Client: What is the target, and where does the binder sit on it?

Consultant: It is a late competence development protein of the ComFB family, from Bacillota, though this sequence may be just one domain. The site is a mostly helical surface mixing hydrophobic, polar and charged side chains. All structures and binding effects here are computed, not measured.

Client: The target sequence is: MPGYQNVMELLVEQMYSSVVSTLDCCACPLCKADIMAYALNQLPPKYVALREGEAYPKLFILQKEYRTRVAAALVHAAAVVRENPRHGPEDYVAPGK

The starting design, a 92-residue minibinder, is: GKSIFEKLDEFLARLFNRGGRSSYSPVERILFEFIREIKIDFSRISEKELEKKIEKFFEENGYKEKYSEDELEFLRDVIPYLILEFAKELNQ

Co-folded model of the target and the binder:
């Protein structure tokens, strides 16, 4: 069966994973989820239909306009989450290299 | 009046909803370094000119040795964006 996907979710996850240390925010699963959710709420959704067996719509991840929007959203989201942690400092996880 | 760096600090504080006592993130710190080192005419700025200037900055400051290609591409996207948004505020 064909499926569908909001490609902004894919872009946000891929970019976050690649640049997490540059965001200077706790890397625990809760902070990651907060960053991802905050960023996605600032981005217009971009749903695309996927053919059966198709996992990834390459054309959308190559477009600079989408990459720039996601990068800006992640920087903004990370700053917000860093200033508003939902856990104590003992739960802080340093971002990877 | 206020210096360009004081205006930039205020802009970043508003943009990132910062309380004013936090240290700068790596992106913010790089933005200050870029603006300090590279002359920018904020009244006449284009994305293509900024892309050239950021490559010169990366070369002169050893960024290609310090950052992954994904991180460099991220900086190529976000730094010019922030400069253009700041320029809009300066020229309002």
């Amino acid at each position: 069966m064909p499926g569908y996907q909001n490609v902004m979710e894919l872009l946000v996850e891929q970019m976050y994973s690649s640049v997490v240390s540059t965001l200077d925010c706790c890397a625990c699963p809760l902070c990651k989820a907060d960053i991802m959710a905050y960023a996605l709420n600032q981005l217009p959704p971009k749903y695309v239909a996927l053919r059966e067996g198709e996992a990834y719509p390459k054309l959308f991840i190559l477009q600079k306009e989408y990459r720039t929007r996601v990068a800006a959203a992640l920087v903004h989201a990370a700053a917000v989450v860093r200033e508003n942690p939902r856990h104590g400092p003992e739960d802080y996880v340093a971002p990877g290299k | 009046g206020k210096s360009i760096f004081e205006k930039l600090d205020e802009f970043l504080a508003r943009l990132f909803n910062r309380g004013g006592r936090s240290s700068y993130s790596p992106v913010e710190r790089i933005l200050f370094e870029f603006i300090r080192e590279i002359k920018i005419d904020f009244s006449r700025i284009s994305e293509k000119e900024l892309e050239k200037k950021i490559e010169k900055f990366f070369e002169e400051n050893g960024y290609k040795e310090k950052y992954s290609e994904d991180e460099l591409e991220f900086l190529r996207d976000v730094i010019p964006y922030l400069i253009l948004e700041f320029a809009k505020e300066l020229n309002q």

How do they meet?

Consultant: Mainly through binder helix 4. Its F74 rests against target M15, V19, T22, A71 and V75, while its E73 and D77 pair with target lysine or arginine side chains. From helix 1, binder F16 lies on target V75, H76 and A79.

Client: Each mutant is compared with the incumbent, the best design so far. What does L15P do to the binder?

Consultant: It is predicted to diminish binding sharply. L15, in helix 1, makes a backbone hydrogen bond to target H76, and the mutant has no reliable placement on the target. Proline probably distorts the helix that presents this backbone.

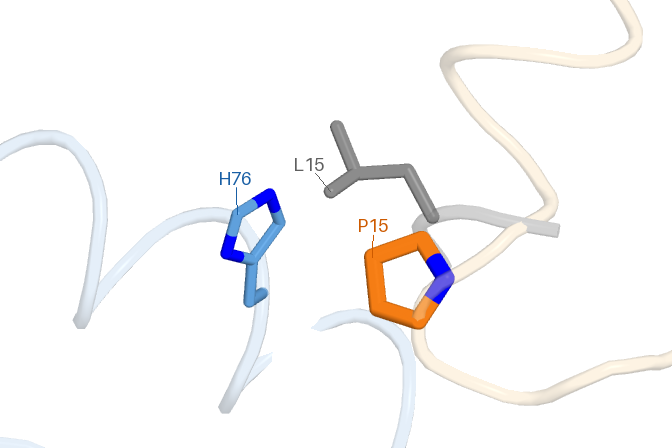
L15P near target H76, with the old side chain gray, the new one orange and target residues blue. Here and below, any dashes link polar atoms that lie close in one sampled model; only those that persist from model to model count as bonds in the text.

Client: And E71V, in helix 4?

Consultant: That ranks worse. E71 leans on target V19 and hydrogen-bonds to target S21. With valine, the binding arrangement becomes uncertain, perhaps because a short, nonpolar side chain cannot serve this polar spot.

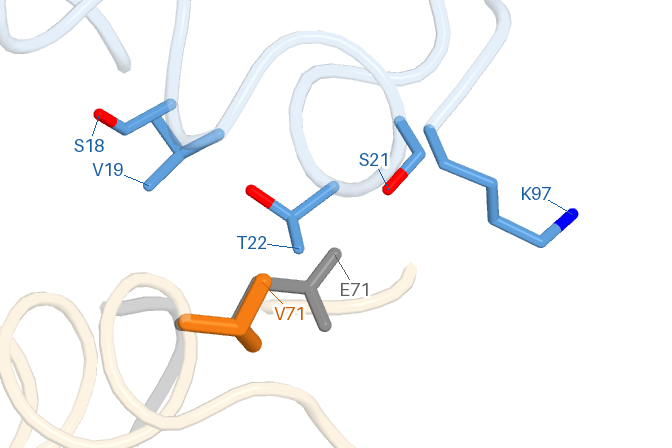
E71V with target S18, V19, S21, T22 and K97.

Client: What about reversing a charge with E73K?

Consultant: The change is computed to be strongly unfavorable. Binder E73 forms a salt bridge with target R67, whereas the mutant finds no dependable pose. Lysine presumably turns that attraction into repulsion.

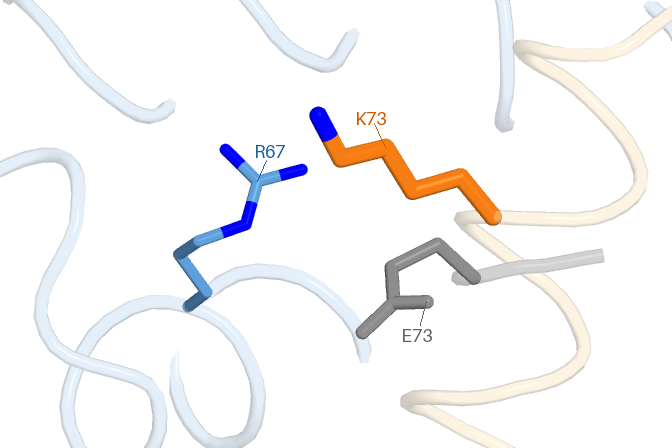
E73K beside target R67.

Client: How does E47G, in helix 3, fare?

Consultant: It ranks far worse. E47 only grazes target K64, yet with glycine the complex cannot be modelled with confidence. So faint a contact hardly explains that; glycine may loosen the helix, and it removes a negative charge near the lysine.

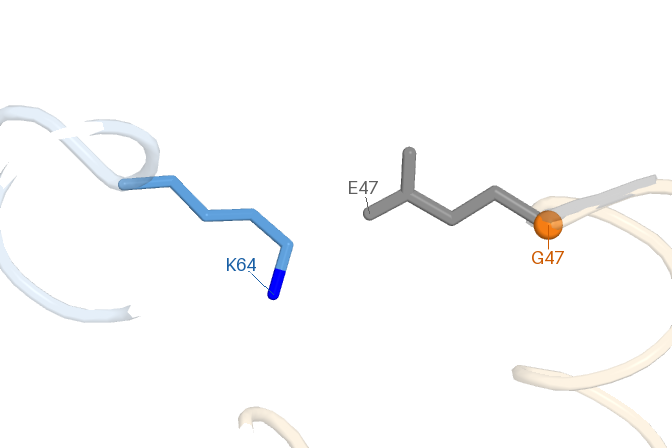
E47G near target K64, with the mutant laid onto the earlier design's pose.

Client: What happens with Y24K?

Consultant: It is predicted to diminish binding. Tyrosine and lysine at this binder loop position both just brush target D24, so the contacts leave the result unexplained.

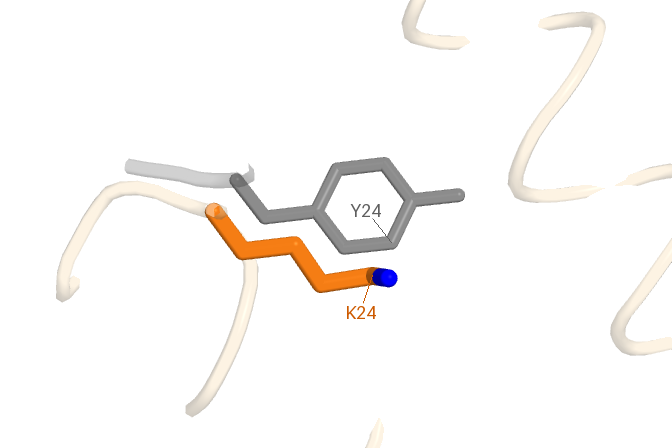
Y24K, with no target residue close enough to be drawn.

Client: And P26I, in helix 2?

Consultant: This mutant ranks much worse. P26 nestles against target T22 and D24, and with isoleucine no trustworthy pose emerges. Proline's compact, rigid ring may both fit there and shape the start of the helix.

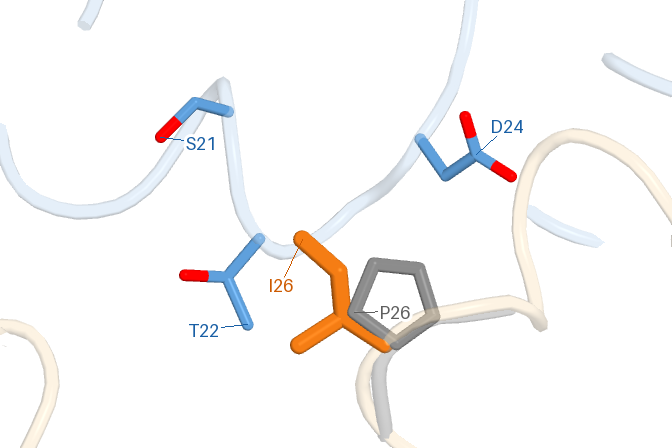
P26I with target S21, T22 and D24, the mutant laid onto the earlier design's pose.

Client: What does E47P give?

Consultant: It is computed to be very unfavorable. In place of glutamate's light touch on target K64, there is again no settled binding mode. Proline and glycine both suit helices poorly and both lack the charge, so these mutants cannot separate the two explanations.

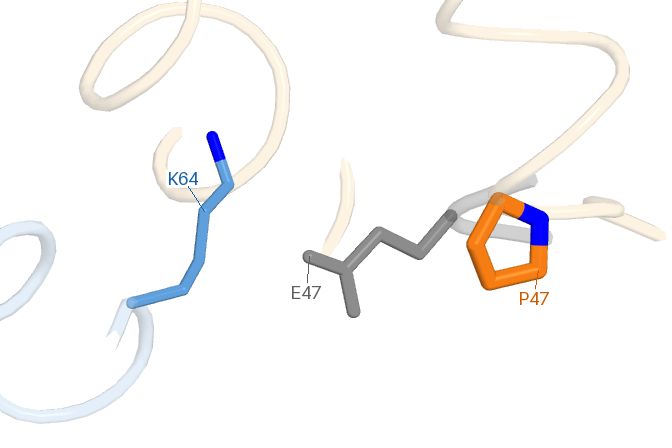
E47P near target K64.

Client: How about R76W, in helix 4?

Consultant: R76W ranks worse. The arginine scarcely reaches target K64, and the tryptophan mutant's position on the target is unclear. The contacts offer little explanation, though a bulky aromatic may sit badly in place of a flexible, charged side chain.

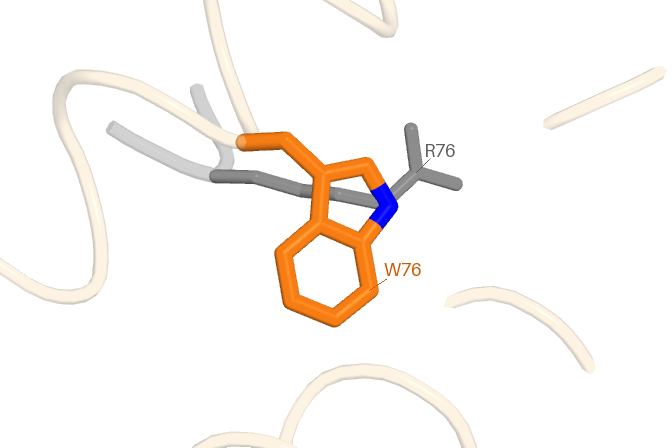
R76W, with no target residue near enough to be shown.

Client: And its neighbor, with D77L?

Consultant: That is predicted to boost binding greatly, and it becomes the incumbent. D77 makes salt bridges with target K64 and R67 and touches T68. Leucine gives up the bridges but packs against all three, plus target A71. Lysine and arginine have long hydrocarbon stems, so this patch likely rewards nonpolar cover more than a buried charge.

Contacts shift elsewhere too. Binder F16 and S25 reach target L23, and binder V27 gains a backbone-to-backbone hydrogen bond with target T22. Meanwhile, binder D70 lets go of target S18, and binder F74 of target T22.

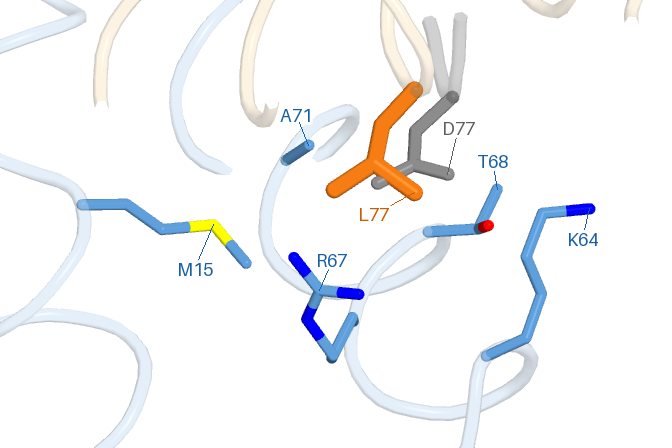
D77L with target M15, K64, R67, T68 and A71.

Client: What is the effect of N17E?

Consultant: Against the incumbent carrying L77, it ranks far worse. N17, in a binder loop, rests on target E83, and the glutamate mutant has no convincing pose. Repulsion between the two acids is a plausible cause.

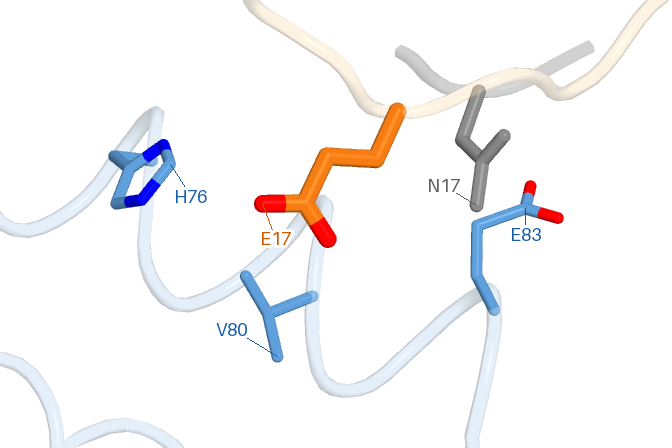
N17E with target H76, V80 and E83.

Client: What about E71Q?

Consultant: It is computed to be unfavorable. E71 now packs against target S18 and T22 and hydrogen-bonds to S21. Glutamine keeps the bond but loses that packing, and binder L75 also leaves target T22. Since valine ranks worse too, glutamate's charge may matter beyond the hydrogen bond alone.

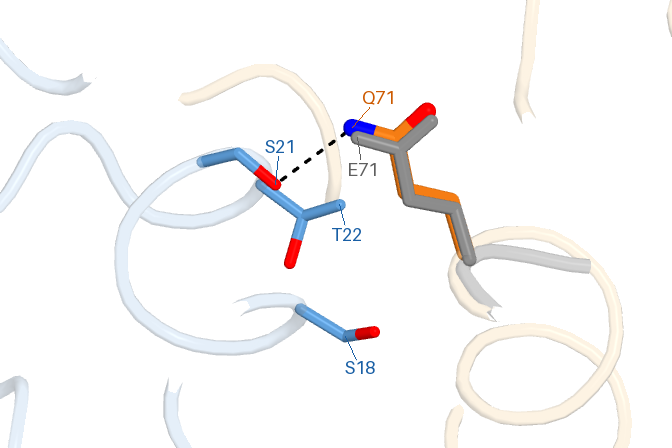
E71Q with target S18, S21 and T22.

Client: And D9K, in helix 1?

Consultant: This one ranks better, so K9 joins L77 in the incumbent. Neither aspartate nor lysine has a lasting contact with the target. The gain could come from the binder's own stability or overall charge, but the contacts do not say.

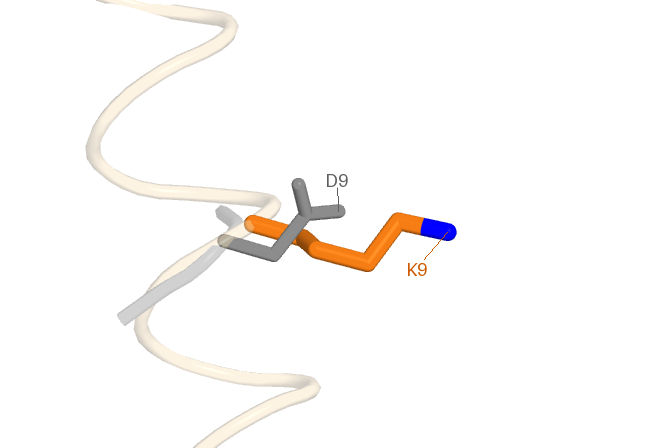
D9K, with no target residue within drawing range.

Client: How does F16L compare?

Consultant: It is predicted to leave binding about the same, and F16 stays. Phenylalanine covers target L23, V75 and A79. Leucine retains L23, loses the others and adds a backbone hydrogen bond to target R82, which may offset the reduced packing.

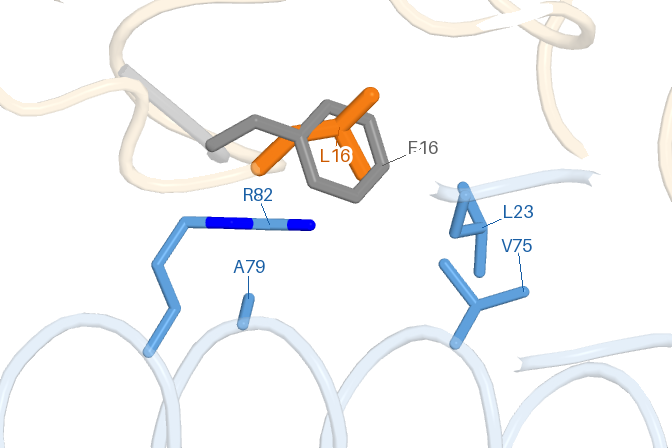
F16L with target L23, V75, A79 and R82.

Client: What does R21E do?

Consultant: It is predicted to diminish binding. R21, in a binder loop, lies close to the similarly charged target R82. Glutamate removes that pairing but forms no steady contact of its own, and the contacts do not account for the drop.

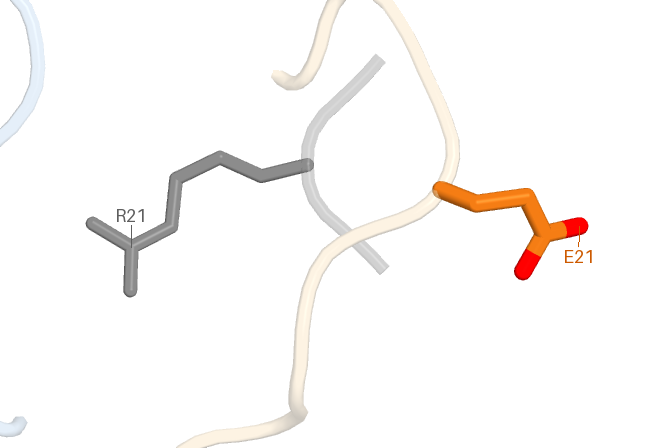
R21E, with the old binder laid onto the new pose and no target residue close enough to be drawn.

Client: And L77D, with K9 in place?

Consultant: The reversion is computed to be heavily unfavorable. Aspartate restores the salt bridges to target K64 and R67 and still touches R67 and T68, but leucine's packing on K64 and A71 is gone. Binder E47 also loses a salt bridge it has with target K64 in the incumbent, and binder F16 slips off target A79. This supports the inference that position 77 is better filled by a hydrophobic side chain.

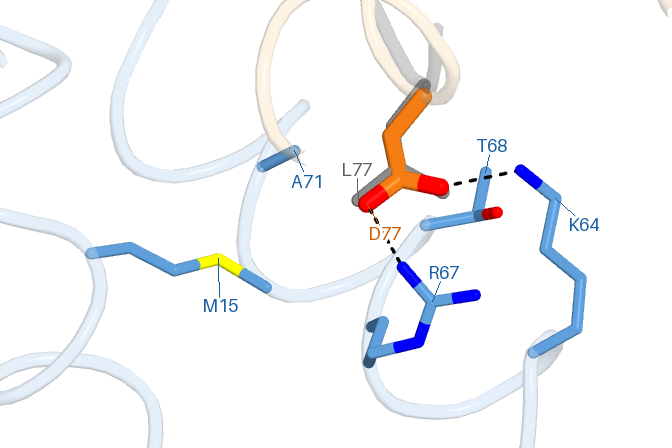
L77D with target M15, K64, R67, T68 and A71.

Client: What about E71Q now that the binder carries K9?

Consultant: Here it ranks far worse. Glutamine again holds the hydrogen bond to target S21 while losing the packing on S18 and T22. Binder P26 moves from target T22 to D24, and binder F16 and S25 leave target L23. Binder D70 and F74 gain packing on target S18 and T22 respectively, apparently without compensating. Glutamate seems to help seat the binder along this edge.

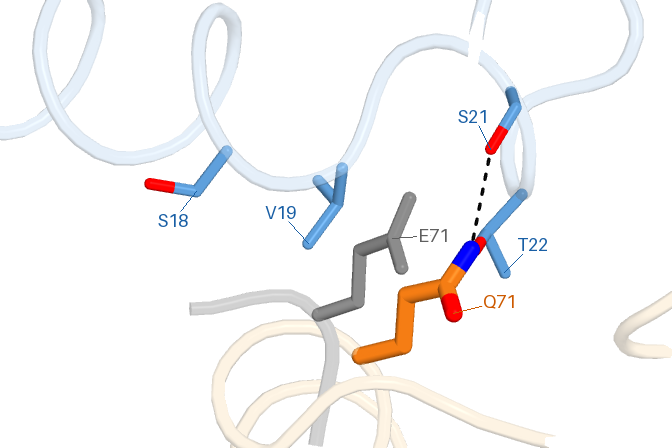
E71Q with target S18, V19, S21 and T22.

Client: Which design is best overall?

Consultant: The one with D9K+D77L, which ranks far better than the start and has a confidently predicted interface. Its sequence is: GKSIFEKLKEFLARLFNRGGRSSYSPVERILFEFIREIKIDFSRISEKELEKKIEKFFEENGYKEKYSEDELEFLRLVIPYLILEFAKELNQ

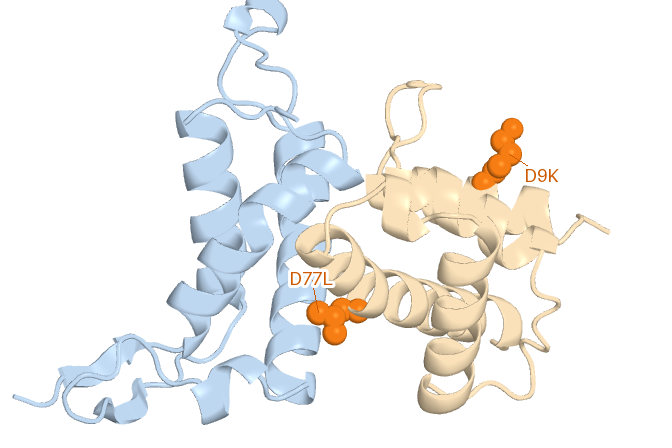
The whole final complex, with the target pale blue, the binder pale orange and the side chains that differ from the start as orange spheres.

Client: So what does this target want from a binder?

Consultant: The predictions favor a helix with a hydrophobic center and acidic flanks. Binder L77 covers target K64, R67, T68 and A71, alongside binder F74 on target M15, S18, V19 and A71. Binder V78 and Y81 extend the packing toward target A72, V75 and H76, though 74, 78 and 81 are untested by substitution. On the flanks, the predictions favor binder E71 at target S21, E73 opposite target R67, and E47 near target K64.

Beyond that helix, they favor binder P26 against target T22, and either phenylalanine or leucine at binder 16 against target L23. Lysine ranks above aspartate at binder 9, and Y24, R21 and R76 rank above their tested replacements, for reasons the contacts leave open.

They disfavor proline at binder 15 or 47, glycine at 47, valine or glutamine at 71, and like charges facing target R67 or E83 from binder 73 or 17. They also disfavor aspartate at binder 77, despite its salt bridges.